Reshaping a minibinder for a Heliobacteriaceae methyltransferase

The starting design was a 67-residue minibinder with two helices and two strands, modelled against a methyltransferase from Heliobacteriaceae, or possibly one domain of it.

Target sequence: MIFADWLPDAYRVLKPGGALYCYTRWDVYPQWHQRIAQLFTVKNCIIWSKNGGGMGDLRGQYSPSHEFLIFTTKGRHILNGKRISDVWPVARDAAAHHVHPTQKPVKLAETIIAKSSNPGDTVLIPFCGSGSDCVAAKKLGRRFIAFDVEQRYIDAAIKRVELVA

Starting binder: MKIKFLTASDLKNSEILKLIKSLIKSFEKDYEEAKKESKKKGISFSDKDFYELFEGLRFINIKDDND

In silico complex, binder last:
Amino acid sequence: MIFADWLPDAYRVLKPGGALYCYTRWDVYPQWHQRIAQLFTVKNCIIWSKNGGGMGDLRGQYSPSHEFLIFTTKGRHILNGKRISDVWPVARDAAAHHVHPTQKPVKLAETIIAKSSNPGDTVLIPFCGSGSDCVAAKKLGRRFIAFDVEQRYIDAAIKRVELVA
Amino acid sequence: MKIKFLTASDLKNSEILKLIKSLIKSFEKDYEEAKKESKKKGISFSDKDFYELFEGLRFINIKDDND
Repeated sequence: MIFADWLPDAYRVLKPGGALYCYTRWDVYPQWHQRIAQLFTVKNCIIWSKNGGGMGDLRGQYSPSHEFLIFTTKGRHILNGKRISDVWPVARDAAAHHVHPTQKPVKLAETIIAKSSNPGDTVLIPFCGSGSDCVAAKKLGRRFIAFDVEQRYIDAAIKRVELVA
Repeated sequence: MKIKFLTASDLKNSEILKLIKSLIKSFEKDYEEAKKESKKKGISFSDKDFYELFEGLRFINIKDDND
């Protein structure tokens, strides 16, 4: 069961017009949708369409080729730039083949941050992992607060962020 | 579970800190529940399984310390 006691705190911390994005698999999506919709407006179930050539189970499942990204808002939210589809074809990051099957391509983070924030805005990145969202935020001139429970992930993320001009 | 800040200077906004603690507490509850269920069923549960449960949230345009 997904505990969501943080939702009231999240609602208070987001500025009016802010956004909450949630990556999820199809089989976990109903729980996330139900919890987040208690306080936030669910605007889209964005489809991250992965590059083909997956190694699906041939006997009982079609080859898994996507994940979801739930886009939700606090009040009215205006997306920046050119209007784009809610189906995002983005290939898996080559680095994600090493040891992190949940690692997301930087392109996704860049799209989220560019579409939903302005330069100088602050992004909160819980469990930042390899630092892809932190890199995207810095590239785009946003501020960020990021944390993880493992020092080695923080150390790796710091190195990546420091390389961004 | 320890909080690690990538760009840590002193965080001044107590509401952001409250949210962070609330997130960690909620994820610790999920972790303990999953761990209990795994022990009952004789299935292993790793820190990787924990990480996969909780890395999906992104908060865009939060209140900052300069407001």

The binder's first strand paired with the target backbone around Ala146 and Asp148. Its first helix lay across target Phe3, Trp6 and Phe147, while its second strand ran between the target strands carrying Tyr21 and Leu124. All structures and binding effects here were computed, not measured. Each step altered the working design, meaning the best so far. Substituted residues are always the binder's, and their contact partners are the target's.

Step 1 was Met1→Tyr + Leu11→Gln + Leu19→Trp. Met1 had touched target Val149, Leu11 had touched Ile145, and Leu19, in the first helix, had rested on Asp9, Ala10, Val13 and Leu124. The set was predicted to be affinity-neutral and was not kept. Tyr1 stayed on Val149, Gln11 only grazed the target, and Trp19 moved to Arg12. New contacts from binder Ile20, Ser22 and Leu23 may have offset the losses.

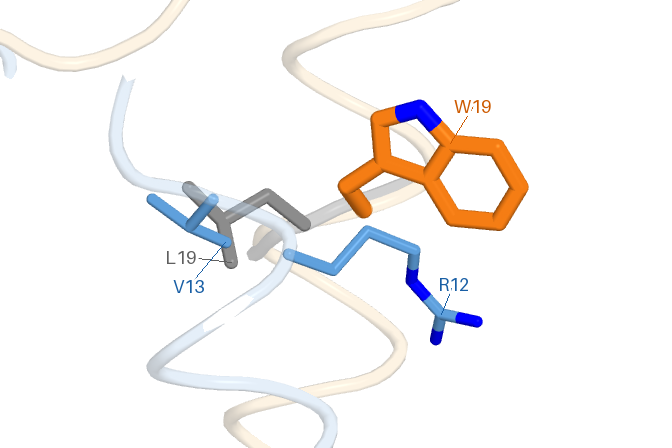
Leu19→Trp near target Arg12 and Val13, with the old binder overlaid on the new pose, the old side chain gray, the new one orange and target residues blue. Each close-up shows one of several predicted models, with close polar atoms joined by dashes; the discussion ignores those that don't recur across predictions.

Step 2 made Phe5→Lys + Thr7→Ser in the first strand, where Phe5 had leaned on target Phe147 and Thr7 had hydrogen-bonded to the Phe144 backbone. So edited, the binder was expected to bind about as strongly, and the working design stood. Both contacts disappeared, suggesting that the strand depended more on its backbone pairing than on these side chains.

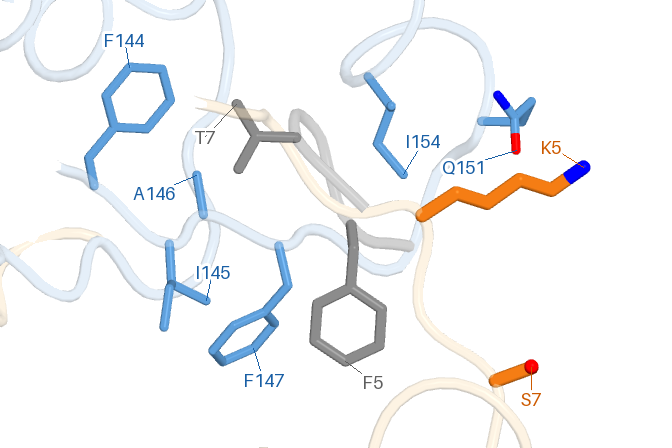
Phe5→Lys + Thr7→Ser beside target Phe144, Phe147 and Ile154.

Step 3 combined Leu57→Lys + Asn61→His + Lys63→Tyr. Leu57, in the second strand, had nestled against target Trp6, Cys22 and Trp32. Asn61 had made backbone bonds to Lys15 and Thr122, and Lys63 to Val13. On a quick reading of the prediction, this seemed to hurt binding, and it was dropped. Lys57 and His61 made little contact, while Tyr63 bonded to Thr122. Putting a charge among nonpolar groups was plausibly costly, though the loop changes could share the blame.

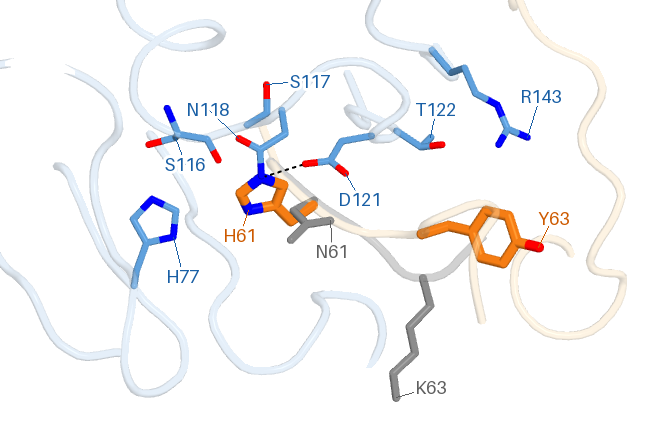
Asn61→His + Lys63→Tyr near target Ser116, Asp121 and Thr122.

Step 4 was Leu11→Ile + Glu33→Phe. Leu11 had touched target Ile145 from a loop, and Glu33 had touched Phe3 from the first helix. Predicted association was favored over the starting design, and this became the working design. Ile11 kept its partner, while Phe33 covered target Met1 as well as Phe3. An aromatic ring probably suited that greasy patch better than a carboxylate, although neither substitution was tested alone.

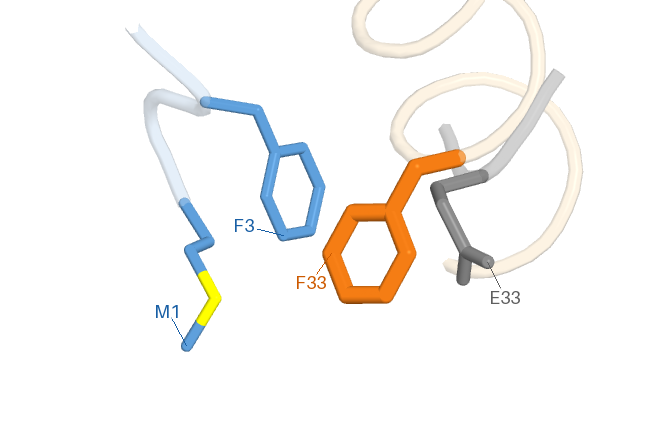
Glu33→Phe beside target Met1 and Phe3.

Step 5 paired Lys29→Thr + Phe59→Met. Lys29 had touched target Phe3 and formed a salt bridge with Asp5. Phe59, in the second strand, had filled a pocket lined by Trp6, Ala10, Leu14, Leu20, Leu124 and Pro126. Modelled binding deteriorated, and the pair was discarded. Thr29 had no lasting contact, and Met59 no longer reached Trp6 or Pro126. Either the missing bridge or a less well filled pocket could explain the decline.

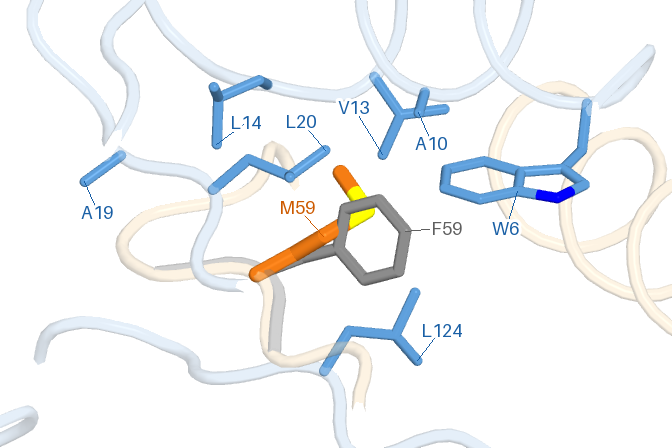
Phe59→Met among target Trp6, Ala10, Leu20 and Leu124.

Step 6 brought Lys2→Arg + Tyr51→Phe + Ile60→Val. Lys2 had only brushed the target. Tyr51, in the second helix, had touched His100, Phe127 and Tyr153 and hydrogen-bonded to Asp148, while Ile60 had sat among residues including Tyr21, Ile112 and Val123. The computed verdict was affinity-neutral, so nothing carried forward. Arg2 remained peripheral, Phe51 kept only His100, and Val60 lost Ile112 but held its backbone bond to Ala19. These sites apparently tolerated some trimming.

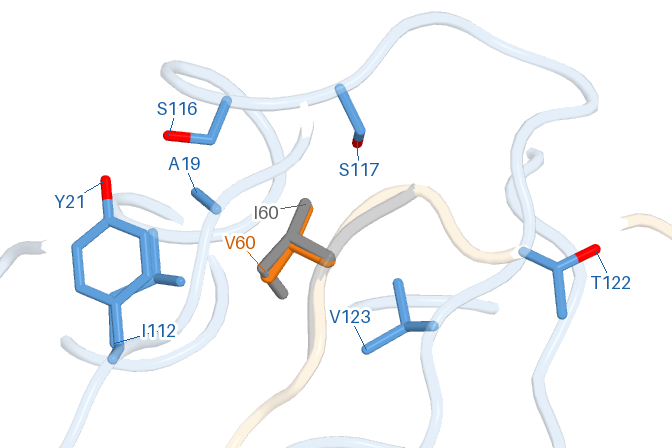
Ile60→Val near target Tyr21, Ile112 and Val123.

Step 7 was Lys4→Tyr + Ala8→Asn. Lys4 had paired with the backbone of target Asp148 and touched Gln151 and Ile154, whereas Ala8 had no regular partner. With these substitutions the binder was predicted to bind more strongly, and both were kept. Tyr4 added Val149 and Glu150, and Asn8 lay against Arg143 and hydrogen-bonded to the Phe144 backbone. Together they may have secured both ends of the first strand.

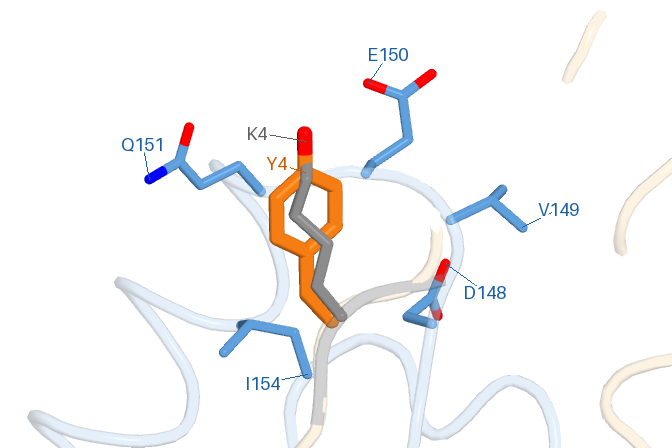
Lys4→Tyr beside target Asp148, Val149, Glu150, Gln151 and Ile154.

Step 8 tried Arg58→Gln + Asn61→Leu. Arg58, in the second strand, had formed a salt bridge with target Asp133, and Asn61 had rested on Lys15 and Asp121. In the model the pair seemed to hurt binding, so it was set aside. Gln58 replaced the bridge with a hydrogen bond, and Leu61 kept its backbone bonds, but binder Leu57 and Phe59 lost some packing. Leucine may have suited the polar loop site poorly, though this step could not separate the two effects.

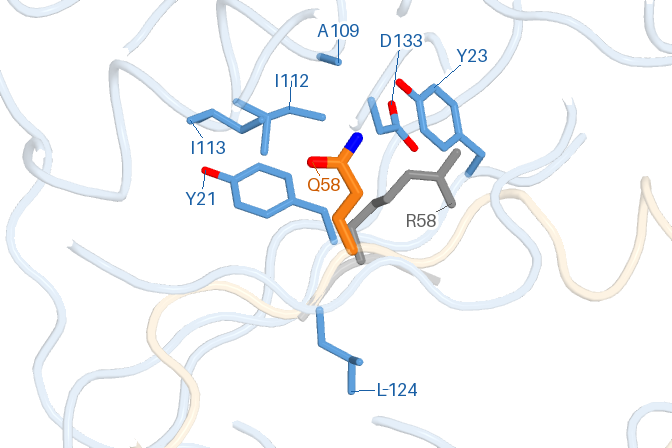
Arg58→Gln near target Tyr21, Ile112 and Asp133.

Step 9 introduced Leu19→Tyr + Ile60→Phe. Leu19 had occupied the target patch around Ala10 and Leu124, and Ile60 the site around Tyr21 and Ile112. Computed association was disfavored relative to the working design, which stayed. Phe60 retained most contacts and added Ile113, whereas Tyr19 touched only Arg12 and Val13. That made position 19 the likelier cause, but bulk alone was no explanation, since tryptophan had been tolerated in step 1.

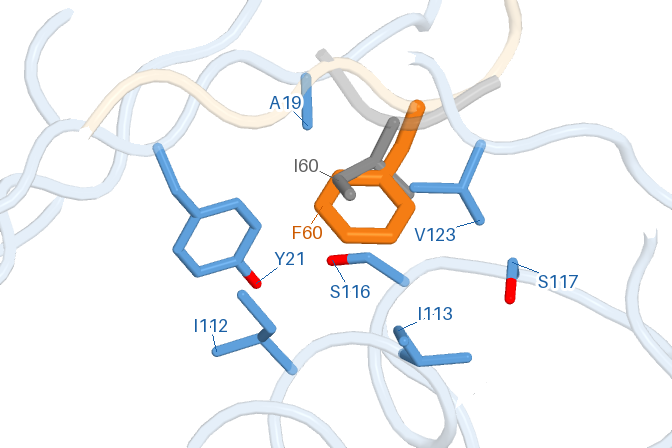
Ile60→Phe among target Tyr21, Ile112, Ile113 and Val123.

Step 10 combined Ser9→Ile + Asp30→Ala + Tyr51→Arg. Ser9 had touched target Arg143, Asp30 had contacted Ile2 and Phe3, and Tyr51 had lain against His100, Glu150 and Tyr153. Predicted binding improved, and all three entered the working design. Ile9 extended to Thr122 and Ile145, Ala30 stayed on Phe3 without the former hydrogen bond, and Arg51 formed a salt bridge with Asp148. Extra nonpolar packing and better charge matching may both have contributed.

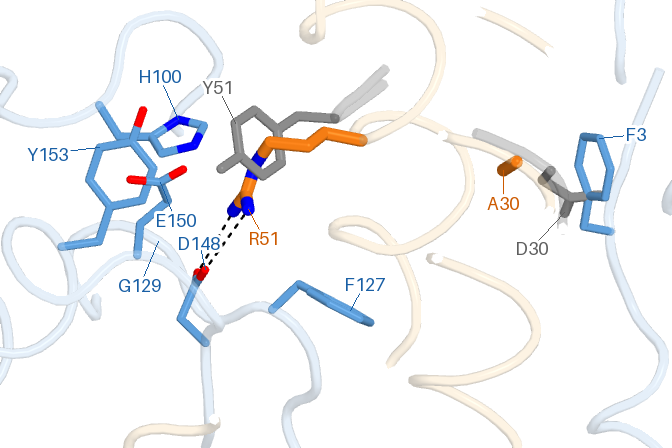
Tyr51→Arg + Asp30→Ala with target Phe3, Asp148 and Tyr153.

Step 11 was Gly56→Gln + Arg58→Gln + Asn61→Leu. Gly56 had made a backbone bond to target Tyr23, Arg58 had bridged to Asp133, and Asn61 had bonded to Lys15 and Thr122. The set was predicted to be strongly affinity-reducing and was rejected. The backbone bonds survived, but the bridge went, and binder Leu19 lost target Asp9 and Ala10. Gln56 pressed against Tyr23, so adding a side chain at the strand's entrance may have compounded the cost seen in step 8.

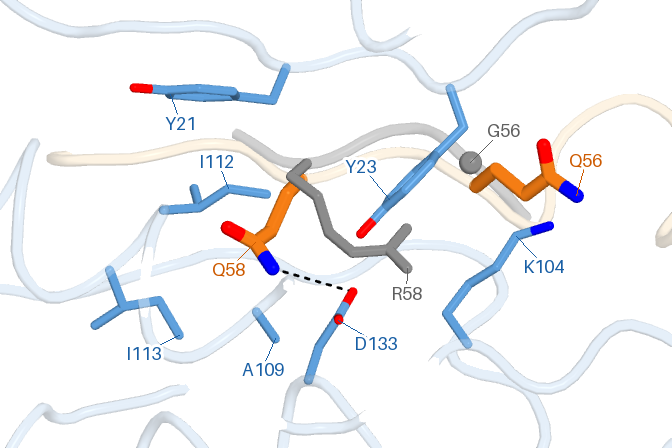
Arg58→Gln + Gly56→Gln near target Tyr21, Tyr23 and Asp133.

Step 12 made Leu6→Val + Asn8→Arg + Leu19→Lys. Leu6 had reached target Cys134, Phe144, Ala157 and Ile158, Asn8 had bonded to the Arg142 and Phe144 backbones, and Leu19 had covered Ala10 and Leu124. This binder was expected to bind far less strongly and was not kept. Val6 lost Cys134 and Ala157, Arg8 approached Lys138, and Lys19 left its patch for Arg12. Lost hydrophobic packing and the meeting of positive charges probably acted together.

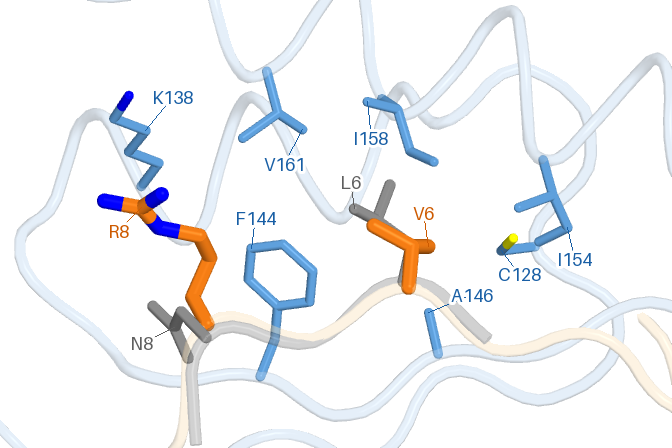
Leu6→Val + Asn8→Arg near target Lys138, Phe144 and Ile158.

Step 13 paired Arg58→Gln + Ile60→Phe, changing the partner of target Asp133 and the residue seated by Ile112 and Val123. The prediction looked binding-neutral, leaving the working design unchanged. Gln58 lost the salt bridge but touched Ile112, and Phe60 added Ile113. Unless the two compensated for each other, this pointed to Asn61→Leu in step 8 and Leu19→Tyr in step 9 as the costlier substitutions.

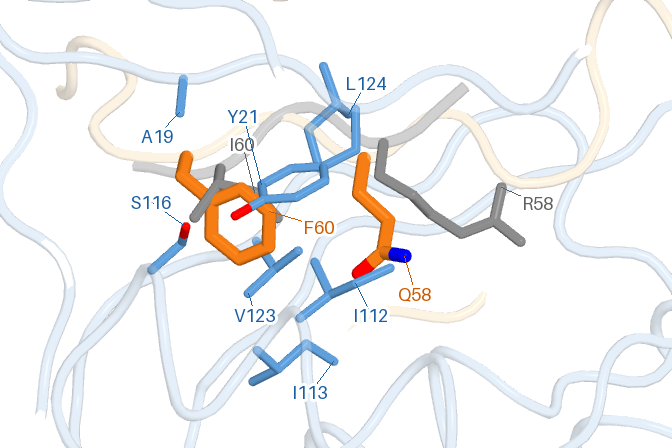
Ile60→Phe + Arg58→Gln beside target Tyr21, Ile112 and Ile113.

Step 14 was Leu23→Met + Phe59→Gln. Leu23 had touched target Trp6, Pro126 and Phe147, adjoining the pocket that held Phe59. Predicted association was heavily disfavored relative to the working design, and the pair was dropped. The binder adopted a different pose, with Met23 still well packed but Gln59 lacking any stable contact. A polar amide was probably a poor replacement for a ring in that hydrophobic pocket.

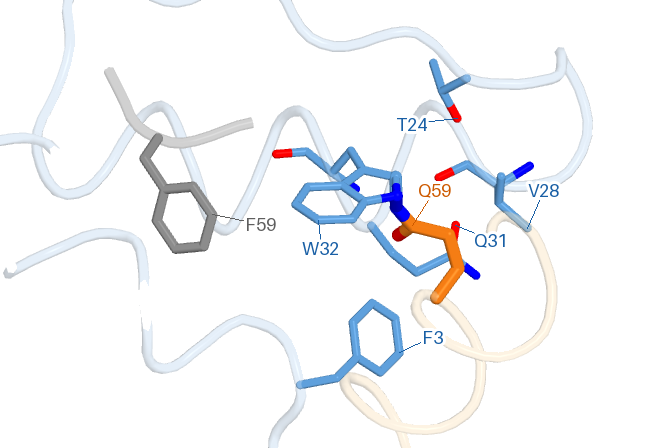
Phe59→Gln with target Phe3, Val28 and Trp32, the old binder overlaid on the new pose.

Step 15 tried Ile3→Leu + Glu55→Pro, both in loops. Ile3 had touched target Phe147, and Glu55 had hydrogen-bonded to His100 and Thr102. Modelled binding remained comparable, so neither was adopted. Leu3 kept Phe147, while Pro55 settled against Trp32, perhaps trading polar bonds for nonpolar contact of similar value.

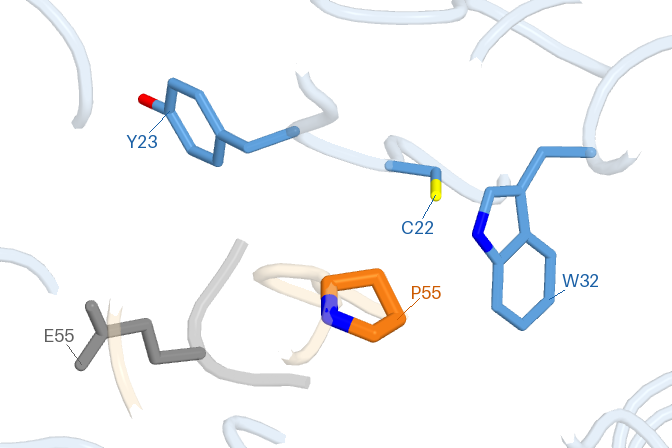
Glu55→Pro near target Cys22, Tyr23 and Trp32, the old binder overlaid on the new pose.

Step 16 combined Thr7→Ser + Glu55→Pro. Thr7 had rested on target Ile145, and Glu55 had its bonds to His100 and Thr102. The pair was computed to be affinity-neutral, and the working design stood. Ser7 bonded to the Phe144 backbone and Pro55 again found Trp32, reinforcing the impression that both positions were forgiving.

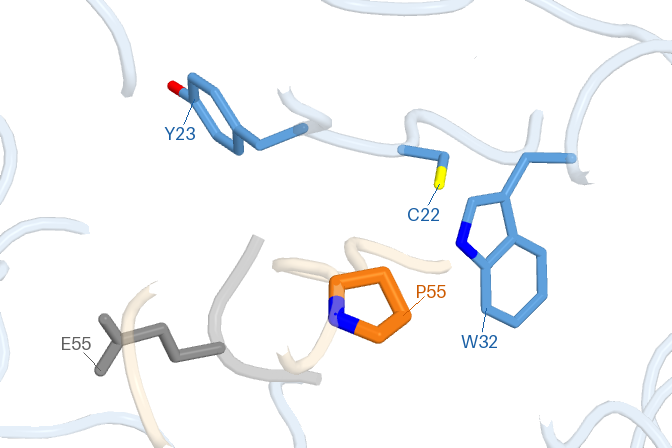
Glu55→Pro beside target Tyr23 and Trp32, with the old binder superimposed on the new pose.

Step 17 was Ile16→Val + Ile60→Phe. Ile16 had touched target Ile145 from the first helix, and Ile60 had sat by Tyr21 and Ile112. The edited binder was predicted to bind about as strongly and was not kept. Val16 switched to Val13, and Phe60 again added Ile113. That gain may have been offset as binder Asn61 and Ile62 lost their backbone bonds to target Thr122.

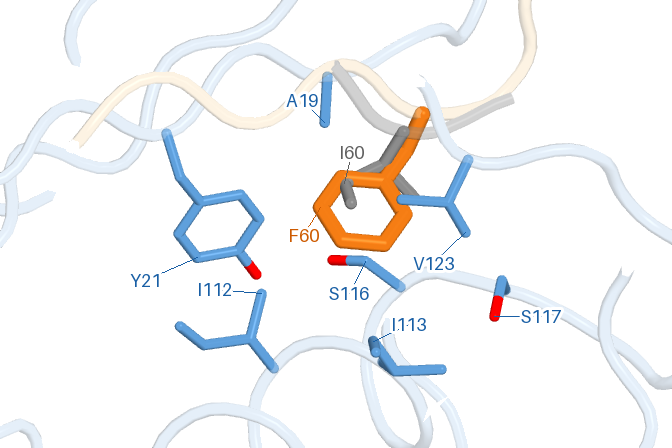
Ile60→Phe among target Ala19, Tyr21, Ile113 and Val123.

Step 18 paired Ile24→Val + Arg58→Gln. Ile24 had contacted target Phe127 and Phe147, and Arg58 had bridged to Asp133. By prediction this seemed binding-neutral, so the working design remained. Val24 touched Phe147 and Val149, while Gln58 kept its backbone bond to Tyr21 and lay against Ile112 and Asp133. The salt bridge again appeared dispensable.

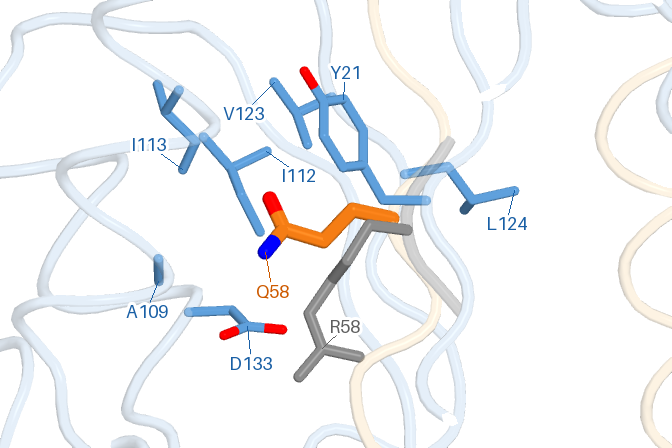
Arg58→Gln beside target Tyr21, Ile112 and Asp133.

Step 19 brought Thr7→Glu + Ile20→Ala + Phe33→Tyr. Thr7 had touched target Ile145, Ile20 had spanned Leu124 and Phe147, and Phe33 had covered Met1 and Phe3. Predicted binding deteriorated, and the set was discarded. Glu7 stayed on Ile145, but Ala20 and Tyr33 only skimmed the target. Weaker hydrophobic packing along the first helix was a plausible cause.

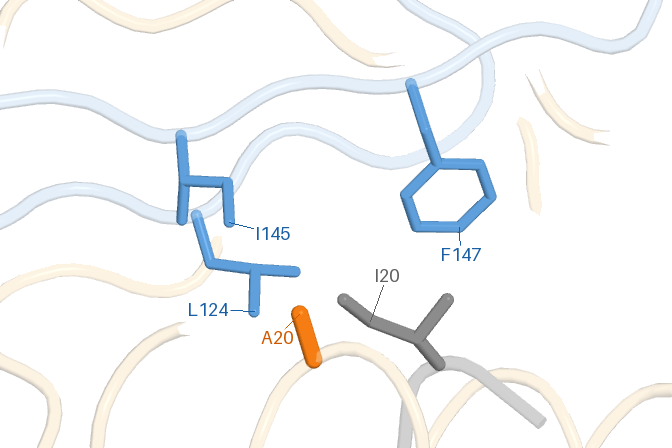
Ile20→Ala near target Leu124, Ile145 and Phe147.

The best design overall emerged from step 10 and carried Lys4→Tyr + Ala8→Asn + Ser9→Ile + Leu11→Ile + Asp30→Ala + Glu33→Phe + Tyr51→Arg. It was predicted to bind far better than the starting design, with a confidently modelled interface.

Final binder: MKIYFLTNIDIKNSEILKLIKSLIKSFEKAYEFAKKESKKKGISFSDKDFRELFEGLRFINIKDDND

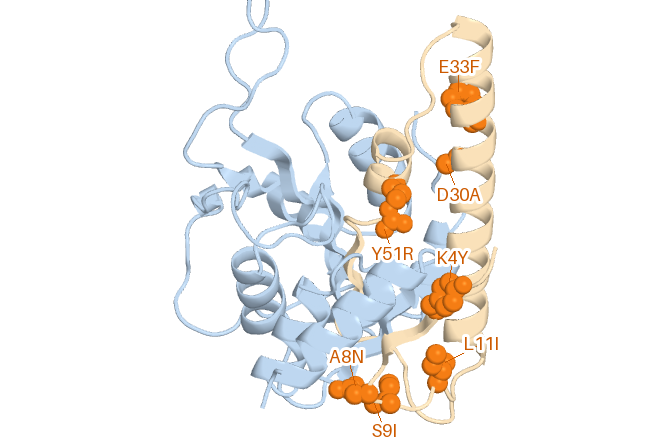
The whole final complex, with the target pale blue, the binder pale orange and side chains that differ from the start as orange spheres.

For this target, the predictions favored backbone pairing by both binder strands, supported by hydrophobic side chains. The apparent anchors were binder Phe59 and Leu57 near target Trp6, binder Leu6 near target Phe144, and binder Leu19 and Ile20 over target Leu124. Gains came in groups that gave the binder aromatic rings at 4 and 33, a backbone-bonding asparagine at 8, isoleucines at 9 and 11, alanine at 30, and an arginine at 51 facing target Asp148.

Binder positions 55, 58 and 60 tolerated some variation. The predictions disfavored combinations that put charged or polar side chains at 19, 57 or 59, shortened those at 6 or 20, or replaced binder Gly56 or Asn61. Overall, they favored keeping the hydrophobic anchors and the loops flanking the second strand intact while adding contacts around them.